The target is YeeF from Bacillota, and the chain used here may be only one domain of it. The binder is a nanobody, a single antibody domain that reaches its target mainly through three loops, CDR1 to CDR3. Both chains are numbered sequentially as shown, not by an antibody scheme.

Target sequence: MTEGGGVIKGREYSQHAMERMAPNTPQVRAELSRRAEKTAEQLGYKQGTQKYYEFCKKYVDPRNIPPSVIEDAIASTKPVAGKIVGTFVHETADVKVIVNANGKIVTVIPK

Starting binder sequence: QVQLQESGGGLVQPGGSLRLSCAASGTIDSLLFMGWYRQAPGKERELVASIDDDGSTNYAESVEGRFTISRDNVKNTLYLQMNSLKPEDTAMYYCRDVLSESWGQGTQVTVSS

A model of the two together, with the target as the first chain:
Amino acid sequence: MTEGGGVIKGREYSQHAMERMAPNTPQVRAELSRRAEKTAEQLGYKQGTQKYYEFCKKYVDPRNIPPSVIEDAIASTKPVAGKIVGTFVHETADVKVIVNANGKIVTVIPK
Amino acid sequence: QVQLQESGGGLVQPGGSLRLSCAASGTIDSLLFMGWYRQAPGKERELVASIDDDGSTNYAESVEGRFTISRDNVKNTLYLQMNSLKPEDTAMYYCRDVLSESWGQGTQVTVSS
């Protein structure tokens, strides 16, 4: 599984988006757990707290999401402004896809 | 390679406010998780505030309710609004990009009467 994200059919994907697209295998989950715990600690989440648990649960979530589902969400919806200035949300019944102003997939949140 | 440059520090009286900025440049594909940290003389660098890729924030207890972190992804700039400043907030403040493990050079905040 590639750190730093990637490019699929000319669209850039963040590392986090690609992590959620990954297959749900023990090997993928172990690696994602390691990454999420390191990041949570660096962001100041305290081990044993609800915030720490919720952060790790959010980011250890490989869902085997095909790129076509993500592209369909973008194509079939009008974006709304995201929480972070310059981000936009495309939401369907299946996924919420967050993009930046350049069209890069920042994150994918399955429903 | 990410380059980070802090600005906006200075000398302020107790109860005052400052807004710190952190401009990011270079290879910025990794700017998903960012934070502000501070280091007072003789102390270790500590987290002040952080923001994740969906905009969720986390604050040190000592600053919660007084400081606000935000990010402008169009300008690739991280902000820290610091209100109700206290002498114990005096420190060098650093911006960090977590995934690239990059730090800025820091900006000094001094709260003194």

In the starting model, CDR1 places the binder's D29 beside the target's K104, in a salt bridge, and F33 against the target's T39, L43, F55 and Y59. In CDR2, D52 and D54 form salt bridges with the target's K58, D53 hydrogen-bonds to its Y59, and S50 and N58 hydrogen-bond to its backbone around L43. In CDR3, V98 lies on Q42 and L43, and E101 pairs with K38. Framework residues R71, D72 and N73 line the target's I84 and V85.

The structures and the binding outcomes here are all computed from predicted interfaces; none has been measured. Each step applies mutations to the reference, the best design so far, which is replaced only when a step improves on it.

## Step 1: positions 30 and 98

What happens with S to E at position 30 in CDR1 and V to N at position 98 in CDR3?

Prediction: this is a better predicted binder, and it becomes the reference. S30 had no steady contact with the target, while E30 rests on the target's S14 and forms a salt bridge with K104. N98 keeps V98's contact with Q42 but loses the one with L43. Nearby, D53 gains hydrogen bonds to H16 and T107. A likely reason is the new negative charge beside a lysine, though the two mutations were not tested apart.

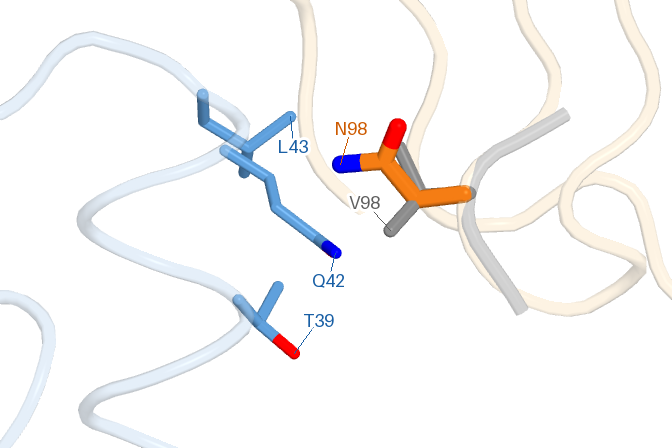
V to N at position 98, near the target's T39, Q42 and L43; the old side chain is gray, the new one orange and the target's residues blue. These views use one predicted model apiece and draw its polar contacts as dashes; only those that persist from model to model count as bonds in the text.

## Step 2: position 54

Can D54 in CDR2 become N, a side chain of nearly the same size but without the charge?

Prediction: affinity decreases sharply, and the reference stays. D54 forms a salt bridge with the target's K58 and touches I109. With N54, the model finds no reliable placement for the binder, so there are no new contacts to compare. Since this mutation stands alone and size hardly changes, the lost charge opposite K58 is the probable cause.

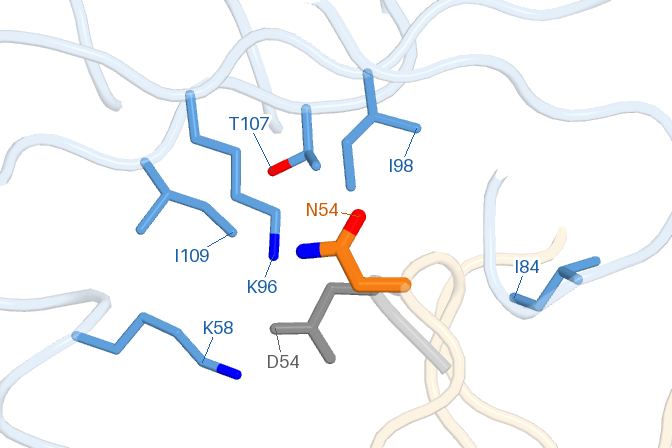
D to N at position 54, laid onto the earlier design's pose, near the target's K58, I98, T107 and I109.

## Step 3: positions 30, 57 and 58

What follows from E to I at position 30, T to K at position 57 and N to A at position 58?

Prediction: this is a far poorer predicted binder, and the reference is kept. E30 pairs with the target's K104. T57 only grazes Y45, while N58 lies on Y45 and hydrogen-bonds to the backbone of L43 and G44. The mutant has no dependable pose. Isoleucine and alanine cannot replace the charge or the side-chain hydrogen bonds, which may explain the drop, but the three mutations cannot be separated.

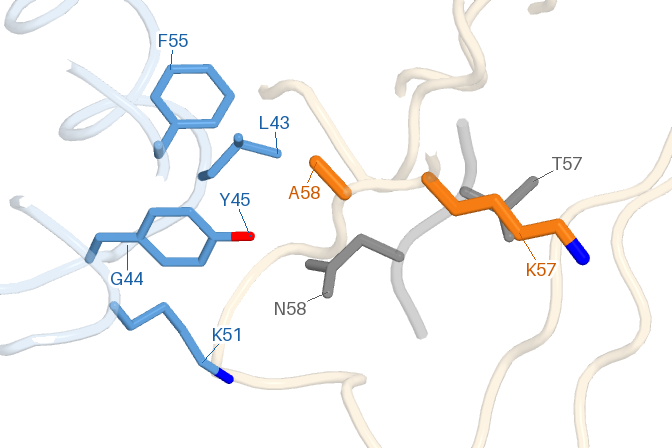
N to A at position 58 and T to K at position 57, near the target's L43, G44, Y45 and K51.

## Step 4: positions 29, 52 and 53

How does the interface take D to G at position 29, D to G at position 52 and D to T at position 53?

Prediction: affinity falls a long way, so the reference does not change. In the reference, D29's backbone hydrogen-bonds to the target's K104, D52 forms a salt bridge with K58, and D53 hydrogen-bonds to H16, Y59 and T107. The model no longer places the binder with confidence. Three negative charges disappear from a lysine-bearing surface, a plausible reason for the loss, but not one that singles out a position.

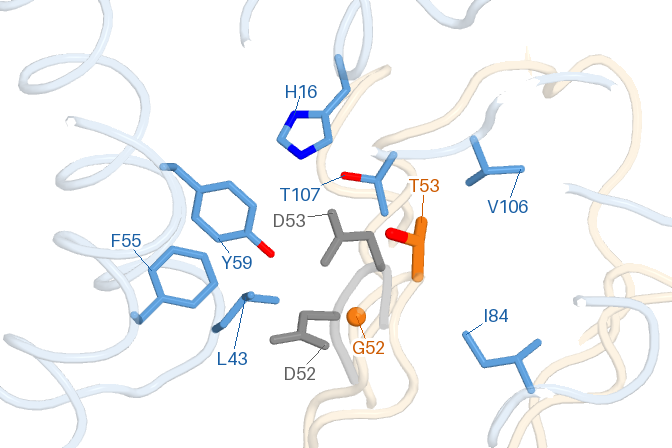
D to T at position 53 and D to G at position 52, laid onto the earlier design's pose, near the target's H16, Y59 and T107.

## Step 5: positions 30 and 58

Is a gentler pair tolerated: E to D at position 30, which keeps the charge, and N to H at position 58?

Prediction: this is a poorer predicted binder, and the reference remains. E30 had its salt bridge with the target's K104, and N58 its hydrogen bonds to the backbone of L43 and G44. Neither new side chain can be placed reliably. Aspartate is shorter than glutamate and histidine is bulkier than asparagine, so either fit could suffer; the contacts do not say which.

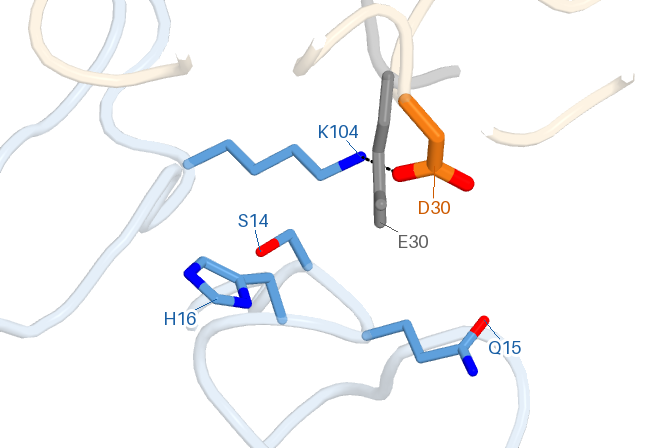
E to D at position 30, near the target's S14, Q15, H16 and K104.

## Step 6: positions 52, 54 and 55

What do D to I at position 52, D to Q at position 54 and G to Q at position 55 do to CDR2?

Prediction: affinity drops steeply, and the reference holds. D52 and D54 both form salt bridges with the target's K58, while G55 sits at the edge of K83 and I84. After the mutations, no trustworthy pose emerges. Both acids facing K58 are gone, which probably contributes, although the larger side chain at position 55 could matter too.

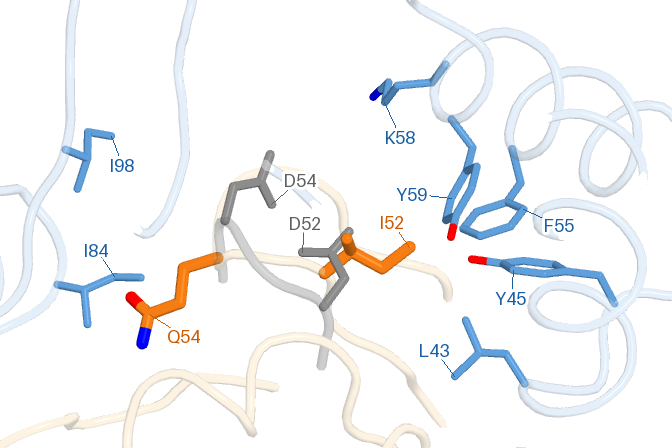
D to I at position 52 and D to Q at position 54, near the target's L43, K58, Y59 and I98.

## Step 7: positions 29, 30 and 98

Would D to F at position 29, E to D at position 30 and N to I at position 98 suit the target?

Prediction: this is a poorer predicted binder, and the reference stays in place. D29 and E30 both engage the target's K104, one through its backbone and the other through a salt bridge, and N98 lies on Q42. The mutant's pose is uncertain. Swapping an acid for a bulky, uncharged ring near K104 may hurt, but the three mutations came together.

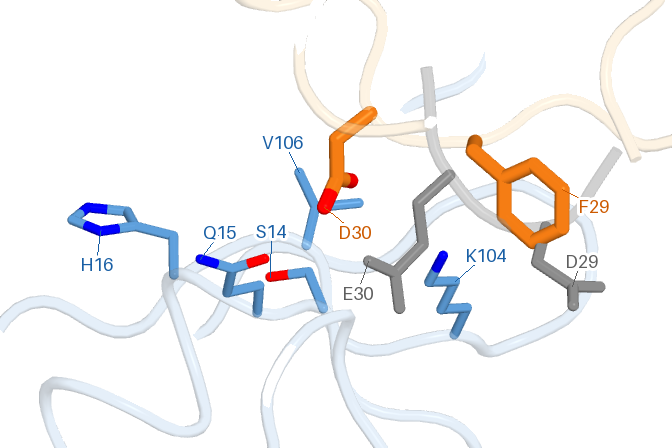
E to D at position 30 and D to F at position 29, near the target's S14, H16, K104 and V106.

## Step 8: position 53

Does D53 in CDR2 need its charge, or will S do?

Prediction: affinity is about the same, so the reference is not replaced. D53 hydrogen-bonds to the target's H16, Y59 and T107. S53 keeps the bonds to Y59 and T107 but loses the one to H16, while the neighbouring D52 and D54 gain contacts with Y59 and K58. A small polar side chain seems able to do most of this job.

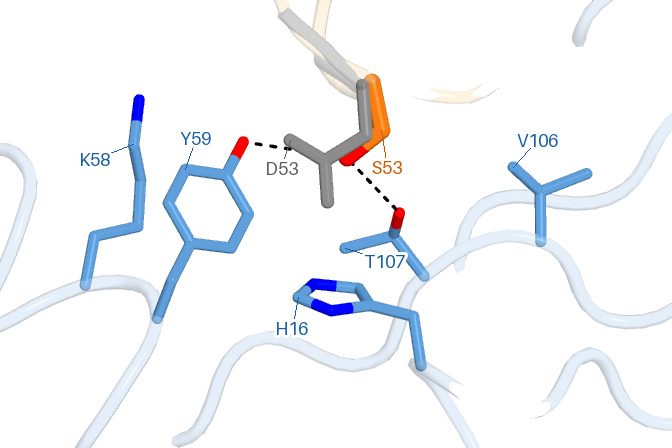
D to S at position 53, near the target's H16, K58, Y59 and T107.

## Step 9: position 97

What changes with D to T at position 97 in CDR3, a residue with no steady contact with the target?

Prediction: affinity increases, and this design is the new reference. T97 itself only grazes the target's L43, but the whole pose shifts. D29's side chain now hydrogen-bonds to N100, replacing its backbone bond to K104. L32 settles on Y59, Y37 moves its hydrogen bond from the backbone of Q42 to that of L43, and F33 leaves T39. The benefit may come through this shift, but the contacts do not show why threonine favors it.

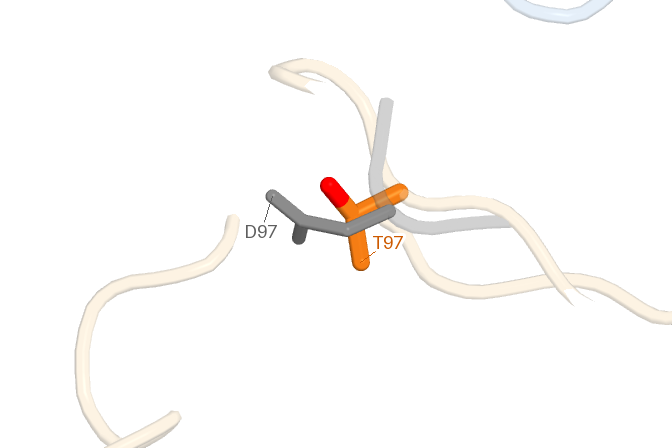
D to T at position 97, with the old binder laid onto the new pose; no target residue is close enough to be drawn.

## Step 10: positions 29, 30 and 54

Can greasier contacts stand in for charge, with D to V at position 29, E to Q at position 30 and D to L at position 54?

Prediction: this is a much poorer predicted binder, and the reference survives. V29 rests on the target's K104 and V106, and L54 on T107 and I109, so contact is not lacking. What goes is D29's hydrogen bond to N100, E30's salt bridge with K104 and D54's with K58. The new hydrophobic contacts apparently do not repay the lost charge pairs.

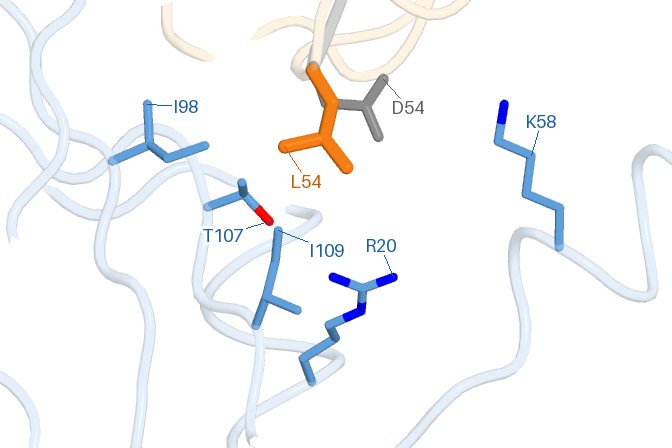
D to L at position 54, near the target's K58, I98, T107 and I109.

## Step 11: positions 30, 52 and 97

How does the reference respond to E to P at position 30, D to T at position 52 and T to S at position 97?

Prediction: affinity decreases greatly, and the reference is unchanged. E30 holds the target's K104, while D52 forms a salt bridge with K58 and a hydrogen bond to Y59; T97 has only a marginal contact with L43. The model cannot settle on a pose. Losing two acids that face lysines is a reasonable explanation, with the individual shares unknown.

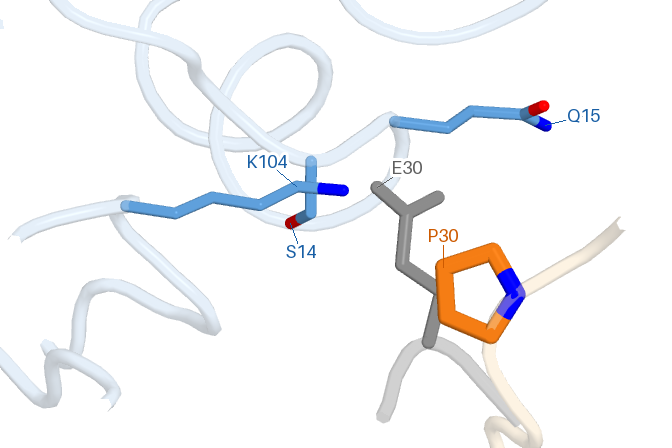
E to P at position 30, laid onto the earlier design's pose, near the target's S14, Q15 and K104.

## Step 12: positions 33, 59 and 98

What if F33 becomes I, the binder's Y59 becomes D, and N98 becomes M?

Prediction: there is little change in affinity, and the reference is retained. I33 keeps F33's contact with the target's L43 and adds F55. The binder's D59 comes only marginally near K51, and M98 lies on T39. Isoleucine is still hydrophobic, which may be why position 33 accepts it, though effects could also cancel among the three.

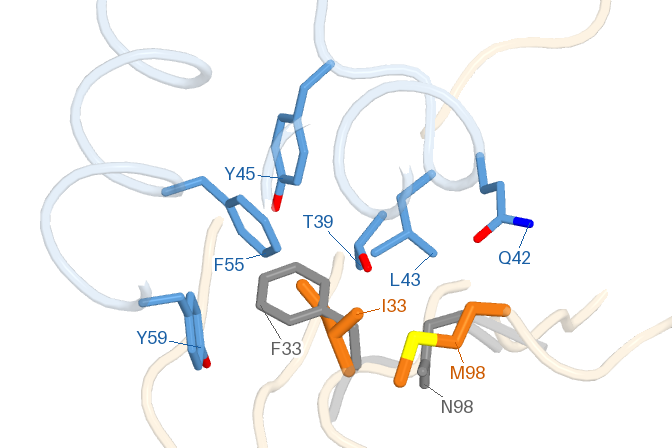
F to I at position 33 and N to M at position 98, near the target's T39, L43, F55 and Y59.

## Step 13: positions 28 and 30

Does more acid near K104 help, with I to D at position 28 and E to D at position 30?

Prediction: the pair is roughly equal to the reference, which therefore stays. I28 had no steady contact, whereas D28 forms a salt bridge with the target's K104. D30 keeps its own salt bridge there but loses E30's contact with S14. Both new side chains are negative, yet a second acid on the same lysine seems to add little.

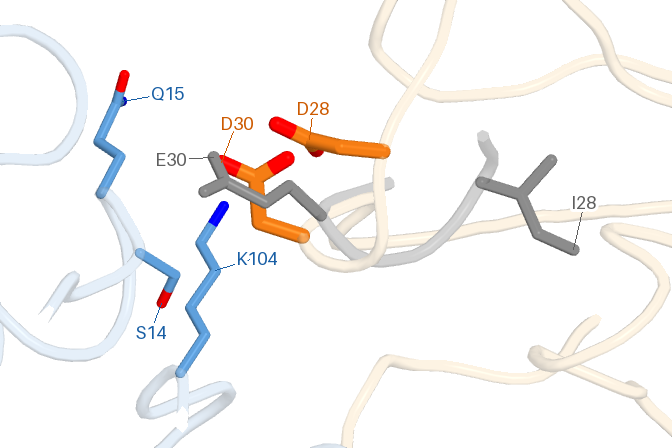
E to D at position 30 and I to D at position 28, near the target's S14, Q15 and K104.

## Step 14: positions 52, 56 and 100

What comes of D to E at position 52, S to D at position 56 and S to T at position 100?

Prediction: this is a better predicted binder, and it takes over as the reference. E52 keeps the salt bridge with the target's K58 and now also lies along it, though D52's hydrogen bond to Y59 is no longer seen. D56 replaces a glancing contact with salt bridges to K58 and K83. T100, like S100, makes no steady contact. Added negative charge near two lysines is the likely source, but the mutations were not separated.

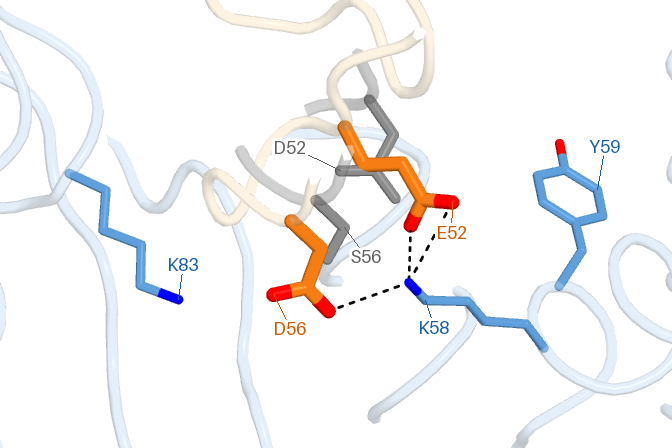
D to E at position 52 and S to D at position 56, near the target's K58, Y59 and K83.

## Step 15: position 58

N58 now has only a slight contact with the target's K51. Does N to D at position 58 strengthen the design?

Prediction: affinity stays about level, and the reference is kept. D58 does form a salt bridge with K51, as its charge would suggest. The contacts do not explain why this brings no gain; a new salt bridge is evidently no guarantee of one.

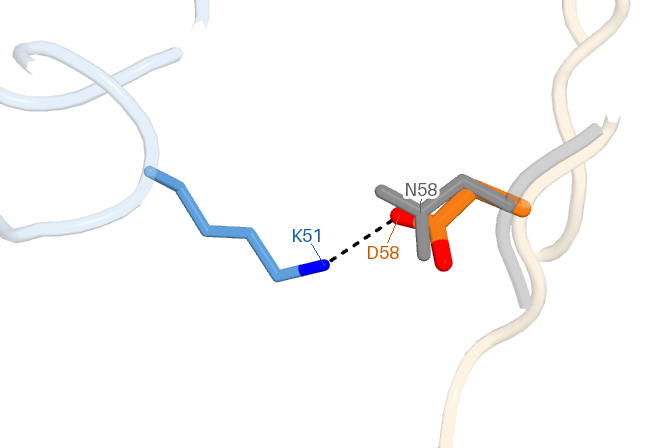
N to D at position 58, near the target's K51.

## Step 16: position 54

With E52 and D56 in place, is D to S at position 54 acceptable?

Prediction: the result is nearly even, and the reference carries on. In this reference D54 touches the target's I109 but no longer forms a salt bridge with K58. S54 makes only light contacts, including T107 and I109, while L32 and F33 both gain contact with T39. With no charge pair left to break, losing the acid probably costs less.

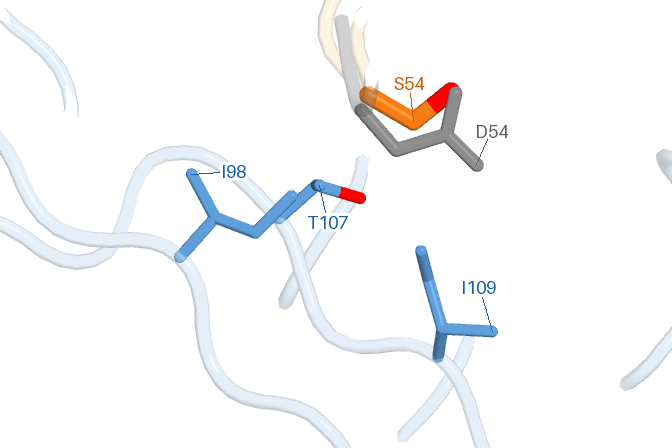
D to S at position 54, near the target's I98, T107 and I109.

## Step 17: positions 54 and 98

Do hydrophobic side chains fare well here, with D to L at position 54 and N to V at position 98?

Prediction: this is a far poorer predicted binder, so the reference stands. Yet L54 covers the target's I98, T107 and I109, V98 lies on T39 and Q42, and S50 gains a hydrogen bond to Y45. Against that, L32 leaves Y59 and D53 loses its hydrogen bond to H16. These losses look too small to explain so large a fall.

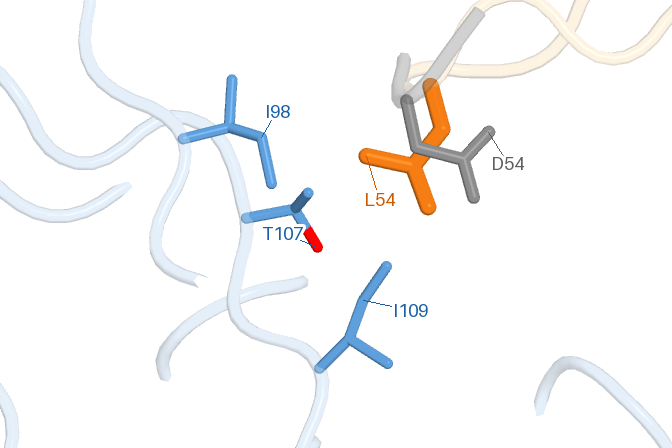
D to L at position 54, near the target's I98, T107 and I109.

## Step 18: positions 33 and 99

What do F to V at position 33 in CDR1 and L to R at position 99 in CDR3 bring?

Prediction: affinity increases, and the reference is replaced. F33 rests on the target's L43 and Y45; V33 keeps L43 and exchanges Y45 for F55. L99 had no steady contact, and R99 only skims Q15. The smaller side chain at position 33 still offers a hydrophobic surface, which suits its neighbours, but the contacts do not reveal which mutation brings the gain.

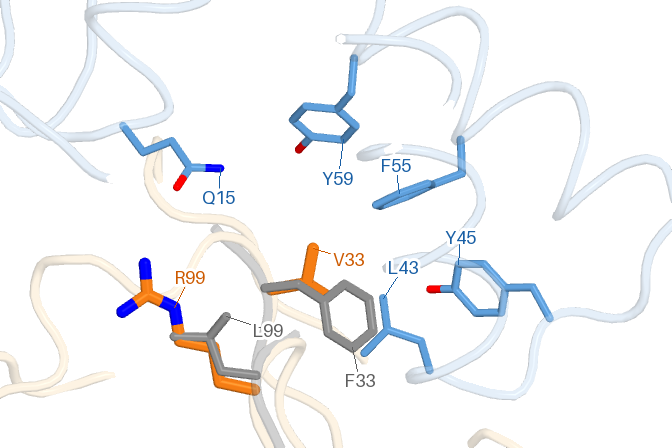
F to V at position 33 and L to R at position 99, near the target's Q15, L43, Y45 and F55.

## The final design

The last reference is the best design overall, and it is a far better predicted binder than the starting one. It carries E30, V33, E52, D56, T97, N98, R99 and T100.

Final binder sequence: QVQLQESGGGLVQPGGSLRLSCAASGTIDELLVMGWYRQAPGKERELVASIEDDGDTNYAESVEGRFTISRDNVKNTLYLQMNSLKPEDTAMYYCRTNRTESWGQGTQVTVSS

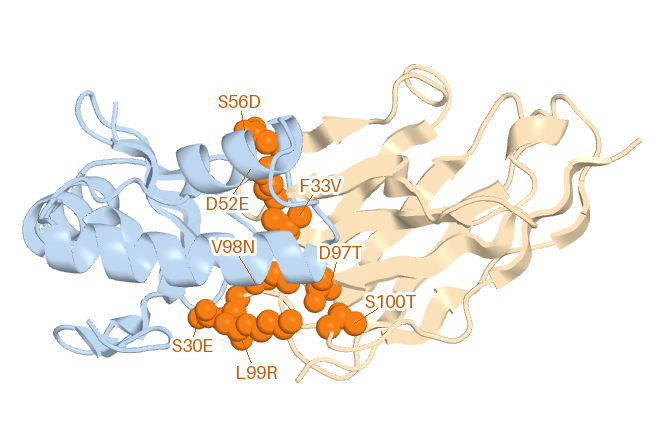
The whole final complex, with the target in pale blue, the binder in pale orange and the side chains that differ from the start as orange spheres.

## What this target wants from a binder

The predictions favor acids facing the target's lysines. At position 52, D or E pairs with K58, and every step that removed the acid fell far, though always alongside other mutations. D56 adds pairs with K58 and K83. At position 30, E pairs with K104; D also held level in one step but sat in two losing ones, so E is the safer choice. D29 is worth keeping too, since G, F and V all appeared in losing combinations.

Position 54 depends on its surroundings. Losing its charge alone was costly while D54 paired with K58, but S was tolerated once E52 and D56 were present. Leucine there belonged to two steep falls, so hydrophobic contact is a poor bet.

Position 53 wants a small polar side chain, D or S, near H16, Y59 and T107. Position 33 wants a hydrophobic one against L43: F, I and V all serve, with V in the best design. N suits position 58, where D was neutral and A and H came with losses. N98 is a reasonable choice, M was tolerated in company, and I and V appeared only in losing steps after N was in place. T97 helped on its own, for reasons its contacts do not show.

Above all, the predictions advise against trading acids for neutral or greasy side chains where they pair with lysines, and against counting contacts as gains: new ones, even salt bridges, did not always improve predicted affinity.